# Antibody contacts on a ribonuclease P protein

Target, the ribonuclease P protein component from Lentisphaerota: MGRDPVQFGKATLKKEEKLCLHSEFDYVRCSGREFPGRLMLMVVAESPNPSGGIPRFGVICSRRFSGKAVIRNRARRLIKESFRLIKNNIRPCNVLFITRKALLGKKLLDVQKEMMYLLAKANFWIKND

Starting antibody Fv: VH: QVQLVQSGAEVRKPGASVTVSCKTSGYTFTDQEMVWVRQAPGQGLEWMGVILVEDGRAYFAQKFKGRVTLTRDTSTSTVFMELSSLRSDDTAIYYCARESIPTKRPYFYEYIDFWGQGTLVTVSS VL: DIVMTQSPLSLPVTPGEAASISCRSSQSLEEILGYTYLDWYLQKPGQSPQLLIYLNSIRFTGVPHRFSGSGSGTEFTLKISRVEAEDVGVYYCMQDDDPPTFGQGTKVEIK

Structure prediction before any mutation:
């Protein structure tokens, strides 16, 4: 069924692949390009590490998305899992995903498809032939 | 230009239902969300709910769950708000309003940029 | 739900003078990427509301520069540097959590 998420290579997500520090979020805010999608907004910047960057991500899921923490945590997991499954096809970058209301009730495949589309639009997607 | 044109005023008795329509023009109907806000006479604004126009899913303030239904008809670019089990304190002007992404940075926000003219619903015995 | 409390509720002003409208939230509002999800609206007499300020500080398209927004945490302010006759109406703040909630309004009128 074409509804299953696609996994691209090694899918283990490492701690260094997450943006953690306030300064890292500020870097993406100040240096990044914004790509709005239906389910999420993507803000992506070139890796600040010129010699060995990896794709690194952060998720912003505010109370505007939902006042219920359980719902916000599920949305964060969907974004995290989507990134994990496709990260090996992403060029080095620092990227933030901001959830939008339309993501409510969506499934992993839906999130993955849009994430791949936005990354391709931003020229951070690595095609496999 | 963007226009939101609402149906005319309605009078209902307690216990009845009412439907207010909101016909849109001047933009791609399915690209934006539609918010409903009401204003009781001499009172402030109260957010009721939002419909995600593309797929028809709707979300409501807790106060209105179970009594409000939001739907749309993409062939006529029209959103509908139905309020059931009407009470006298439901007397208000009901507004549809478009929620959209800004035209300049930052794009990570959605704001309410255009409002319909409002529809007065009066509930009296 | 977050309660938004505006003060003053009525604000008579003399044209040309500055005006300041306060909005206080019952809990600290989220700040995302340096922005607070707080908007200001004006409802002129007999009209629908119109957006003035979004993300606390950004003027909506076409809004005169005499309008400015500021604040953080639980306290927010809309300032009008020189009030004009066309600025009369009721001003509302709105926080954009789930669900969004409005302040009770501040009626600005010429004295």

The site combines basic loops (R38, R63, R64, R100, K106), helical residues (R29, K101, A102) and strands bearing E34 and the nonpolar L41, V43 and I98. Binder residues are marked HC (heavy chain) or LC (light chain), and unmarked residues belong to the target. Numbering runs sequentially along each chain. Every structure and binding outcome here is computed, not measured.

## The R63–G67 segment and its neighbors

The first variant is HC I101E + LC D98S. In the parent sequence, the best design so far, HC I101 rests against R100, while LC D98 touches S66 and hydrogen-bonds to the backbones of R63 and G67. Predicted binding is much weaker, and no reliable complex emerges. Serine may be too short to reach G67, or glutamate may replace isoleucine's packing poorly.

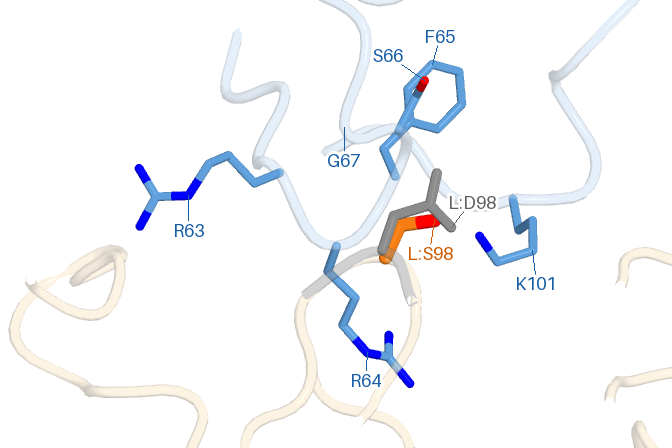
LC D98S beside R63–G67 and K101, with the old side chain gray, the new one orange and target residues blue. Only one of the repeated predictions is pictured each time, with dashes for its possible hydrogen bonds; the text follows the consensus of the predictions, so the two can differ.

HC Y59R + HC Y109E replaces one tyrosine lying against K101 and L104 and another that grazes R64. The pair is predicted to be harmless but brings no gain, so the parent sequence stays. HC R59 keeps L104 and bonds to the F65 backbone, while HC E109 forms a salt bridge with R64 and HC E99 gains one with K101. Losing the tyrosine's packing on K101 and the LC L33 hydrogen bond to R29 may offset these additions.

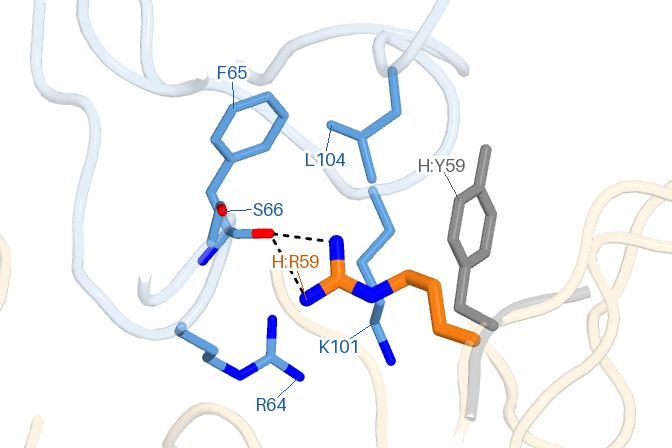
HC Y59R with F65, K101 and L104.

LC S28Y + LC E30Y alters two hydrogen-bond partners of R63, of which the glutamate also presses against S62 and R63. The variant comes out far behind in the prediction, without a dependable placement on the target. Two aromatic rings may crowd this loop.

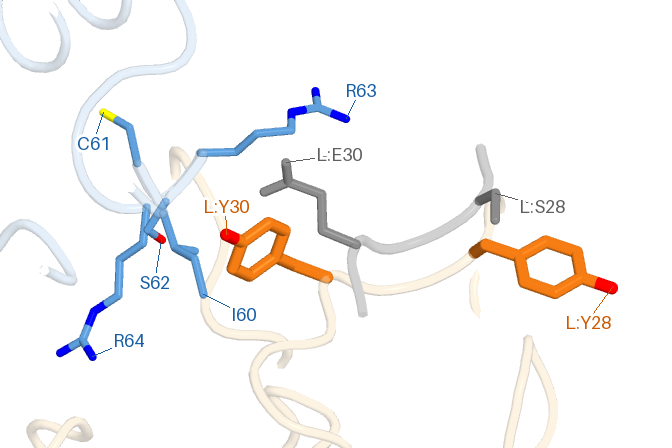
LC S28Y + LC E30Y alongside I60–R64.

## Nonpolar contacts on both chains

HC L52G + LC L33S removes two leucines, the first touching K101 and A102, the second R29 and I60. The modelled interface deteriorates sharply, leaving the binding geometry uncertain. Lost nonpolar packing is a plausible cause, though the two effects cannot be separated.

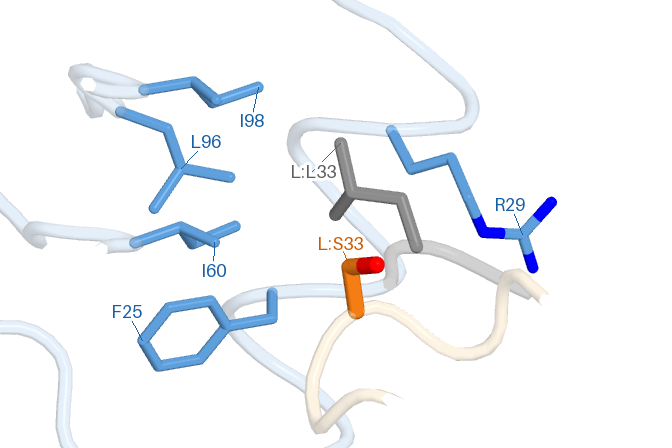
LC L33S, overlaid on the earlier complex, near R29, I60 and I98.

In HC Y59F + HC F108V, the original rings contact K101 and L104, and L41 and I98, respectively. Predicted binding is about unchanged, and neither mutation is kept. HC F59 retains both partners, suggesting that the hydroxyl is dispensable. HC V108 loses I98, but new packing by HC R105 on E34 and HC Y107 on P36 and L41 may compensate.

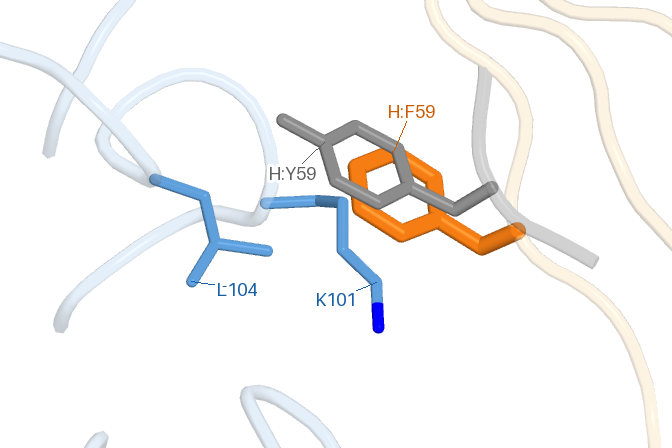
HC Y59F next to K101 and L104.

## Around R38, E34 and S62

HC E54K + LC E30W changes a salt-bridge partner of R38 and the glutamate beside S62 and R63. This is computed to be strongly unfavorable, and the model cannot settle on a complex. Lysine would face a like charge at R38, and tryptophan may be too bulky for the loop.

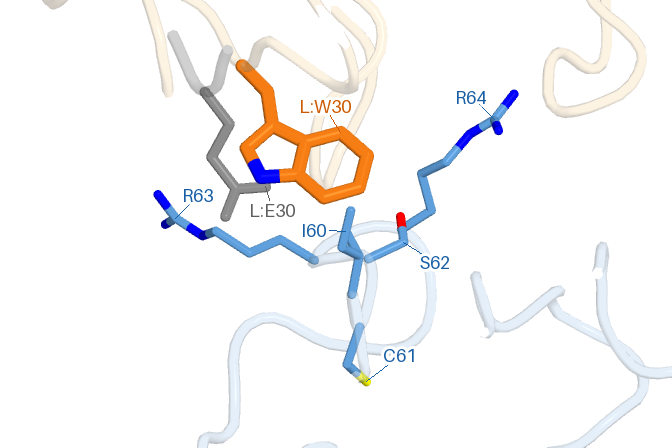
LC E30W with I60–R64.

Next comes HC Y107P + LC E30S. The tyrosine lies against E34 and bonds to it through its own backbone, and the glutamate again contacts S62 and R63. Predicted binding is far weaker, with no trustworthy contacts to inspect. Proline lacks a backbone NH and could distort CDR-H3, although this pair alone cannot assign the blame.

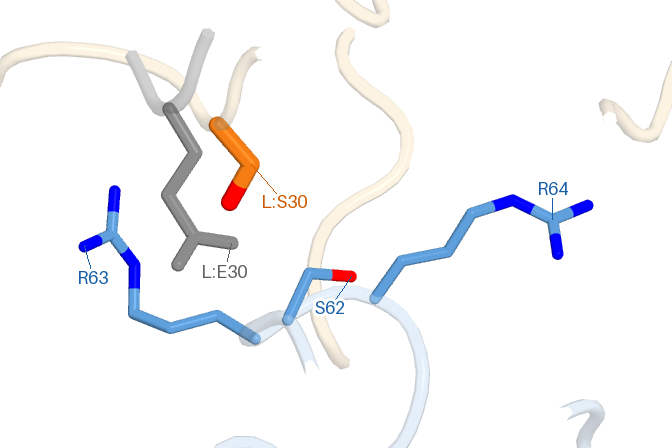
LC E30S, superimposed on the earlier complex, near S62, R63 and R64.

HC E33Y + LC E30S combines that same serine mutation with replacement of another salt-bridge partner of R38. It comes out ahead in the prediction and becomes the parent sequence. HC Y33 leans on K101 and hydrogen-bonds to the A102 backbone, while LC S30 only brushes S62 and R63. The tyrosine's reach plausibly supplies the gain. Since serine is tolerated here, proline looks the likelier problem in the preceding variant.

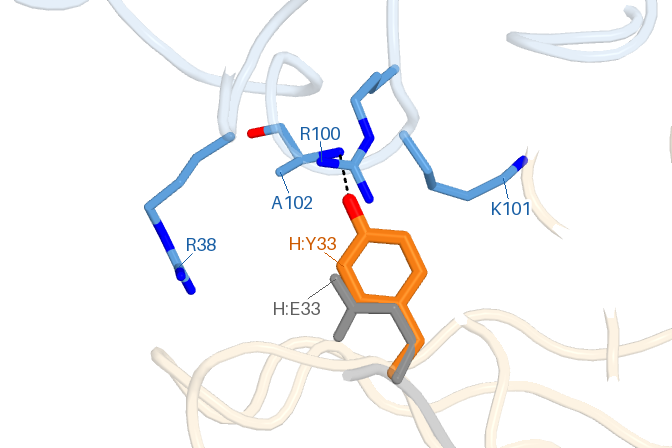
HC E33Y among R38, R100, K101 and A102.

HC Y107R + LC Y37E exchanges tyrosines that rest on E34 and R64, respectively. The modelled interface improves, and both mutations carry forward. HC R107 keeps the backbone bond and packing with E34 and reaches P36, while HC I101 gains L41. LC E37 makes only glancing contact with S62 and R64. Each new charge complements a nearby target residue, which may help even though neither forms a salt bridge in this model.

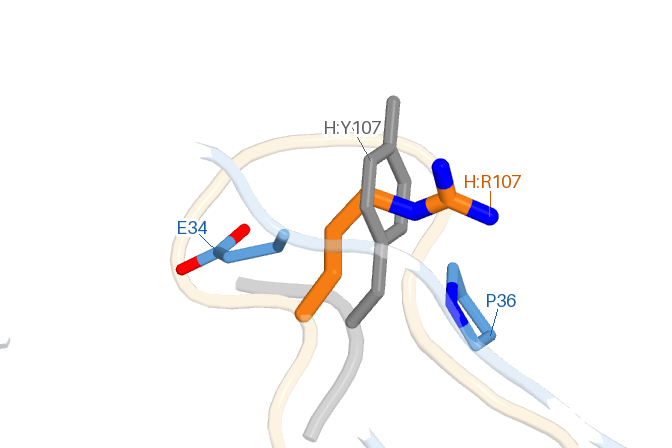
HC Y107R beside E34 and P36.

## R63, R64 and the surrounding contacts

HC Y109D + LC L29W replaces a tyrosine now packed against R64 and a leucine at the edge of R63. The pair is predicted to be very harmful, with no well-defined complex. Glutamate was tolerated at HC 109 earlier, so suspicion leans toward tryptophan disturbing CDR-L1, although the shorter aspartate could also contribute.

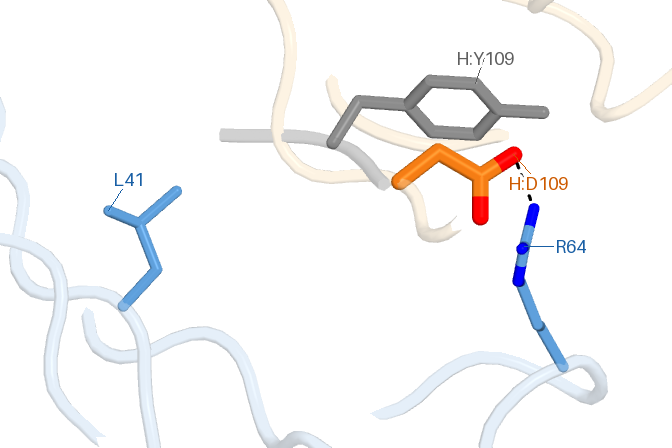
HC Y109D with L41 and R64.

In HC P106K + LC D97E, the original proline skims E34, and the aspartate packs and pairs with R63. Predicted binding is much weaker, and the antibody's placement is unresolved. Proline may hold CDR-H3 in shape, or the longer acid may fit R63 poorly despite keeping its charge.

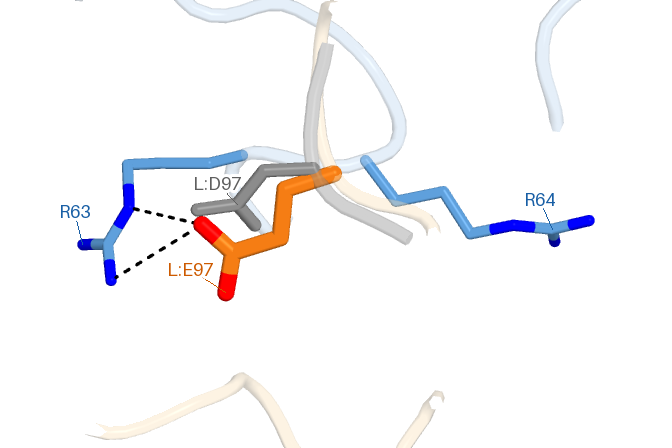
LC D97E near R63 and R64.

HC E110K + LC D96S alters two acids salt-bridged to R64, the first also bridging to R100. The variant falls far behind in the prediction. The antibody shifts, leaving HC K110 scarcely touching R38 and the LC S96 backbone bonded to K121. Packing on K101, P36 and L41 is lost elsewhere. A positive charge between two arginines probably drives the displacement, though that mutation is not tested alone.

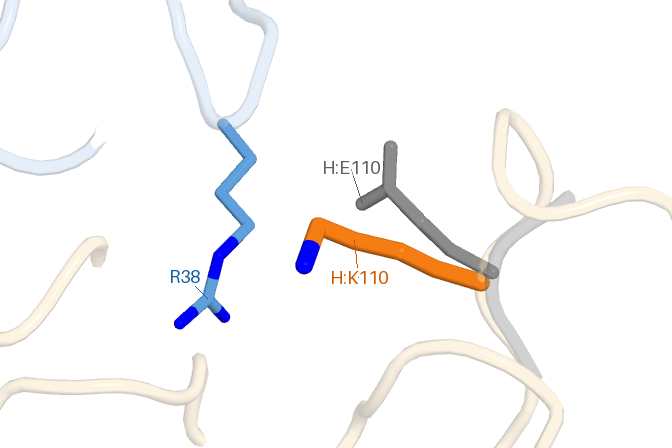
HC E110K near R38, with the old binder overlaid on the new arrangement.

HC Y33N + HC F108T shrinks two aromatics, one contacting K101 and A102, the other now V43 and I98. The change is computed to be highly unfavorable. HC N33 has no lasting contact, and HC T108 keeps only I98. Valine was tolerated at HC 108 earlier, which points toward the loss of tyrosine or the polarity of threonine.

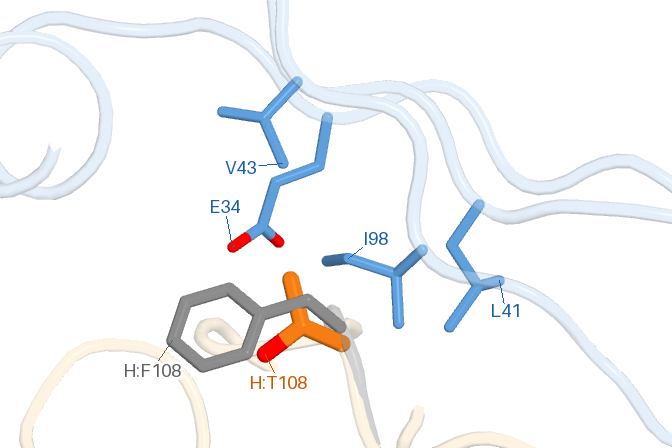
HC F108T with E34, L41, V43 and I98.

LC Y35R + LC D96N changes a tyrosine that grazes R29 and an aspartate that packs and pairs with R64. Predicted binding is stronger, and both mutations are kept. LC R35 finds no consistent partner, while LC N96 stays against R64 without the salt bridge. Elsewhere, HC D31 gains a backbone bond to R38 and HC D55 a salt bridge with K106, though HC Y33 loses K101. The local contacts do not explain the gain.

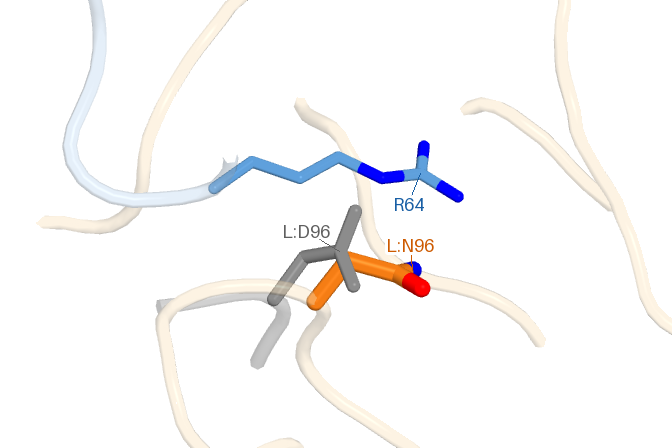
LC D96N beside R64.

## The whole interface

The best design carries HC E33Y + HC Y107R + LC E30S + LC Y35R + LC Y37E + LC D96N. Its predicted binding is far stronger than the starting design's, and its interface is modelled with confidence.

Final sequence: VH: QVQLVQSGAEVRKPGASVTVSCKTSGYTFTDQYMVWVRQAPGQGLEWMGVILVEDGRAYFAQKFKGRVTLTRDTSTSTVFMELSSLRSDDTAIYYCARESIPTKRPRFYEYIDFWGQGTLVTVSS VL: DIVMTQSPLSLPVTPGEAASISCRSSQSLSEILGRTELDWYLQKPGQSPQLLIYLNSIRFTGVPHRFSGSGSGTEFTLKISRVEAEDVGVYYCMQNDDPPTFGQGTKVEIK

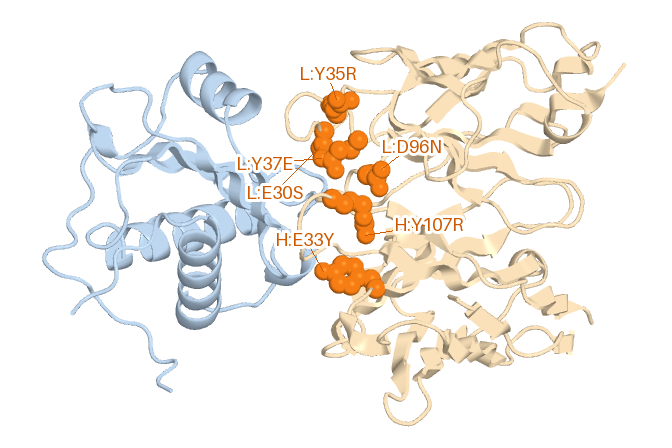
The final complex, with the target pale blue, the binder pale orange and mutated side chains as orange spheres.

The predictions favor acids facing the target's basic residues. In the final model, HC E99, HC E110 and now LC E37 pair with R64, HC E110 also with R100, HC E54 with R38, and HC D55 with K106. LC D98 holds the backbone at R63 and G67. Not every acid is needed, since the best design has tyrosine at HC 33, serine at LC 30 and asparagine at LC 96.

They also favor substantial nonpolar or aromatic side chains: HC L52 and HC Y59 against the K101–L104 stretch, with HC Y33 bonding to A102, and HC F108 and LC L33 on the strands. Arginine is acceptable at HC 107, although in the final model it is HC R105 that bonds to E34.

Because mutations come in pairs, the warnings are tentative. The predictions argue against lysine at HC 54 or HC 110, bulky aromatics at LC 28–30, stripping the leucine contacts or shrinking HC Y33, and adding or removing proline at HC 106–107.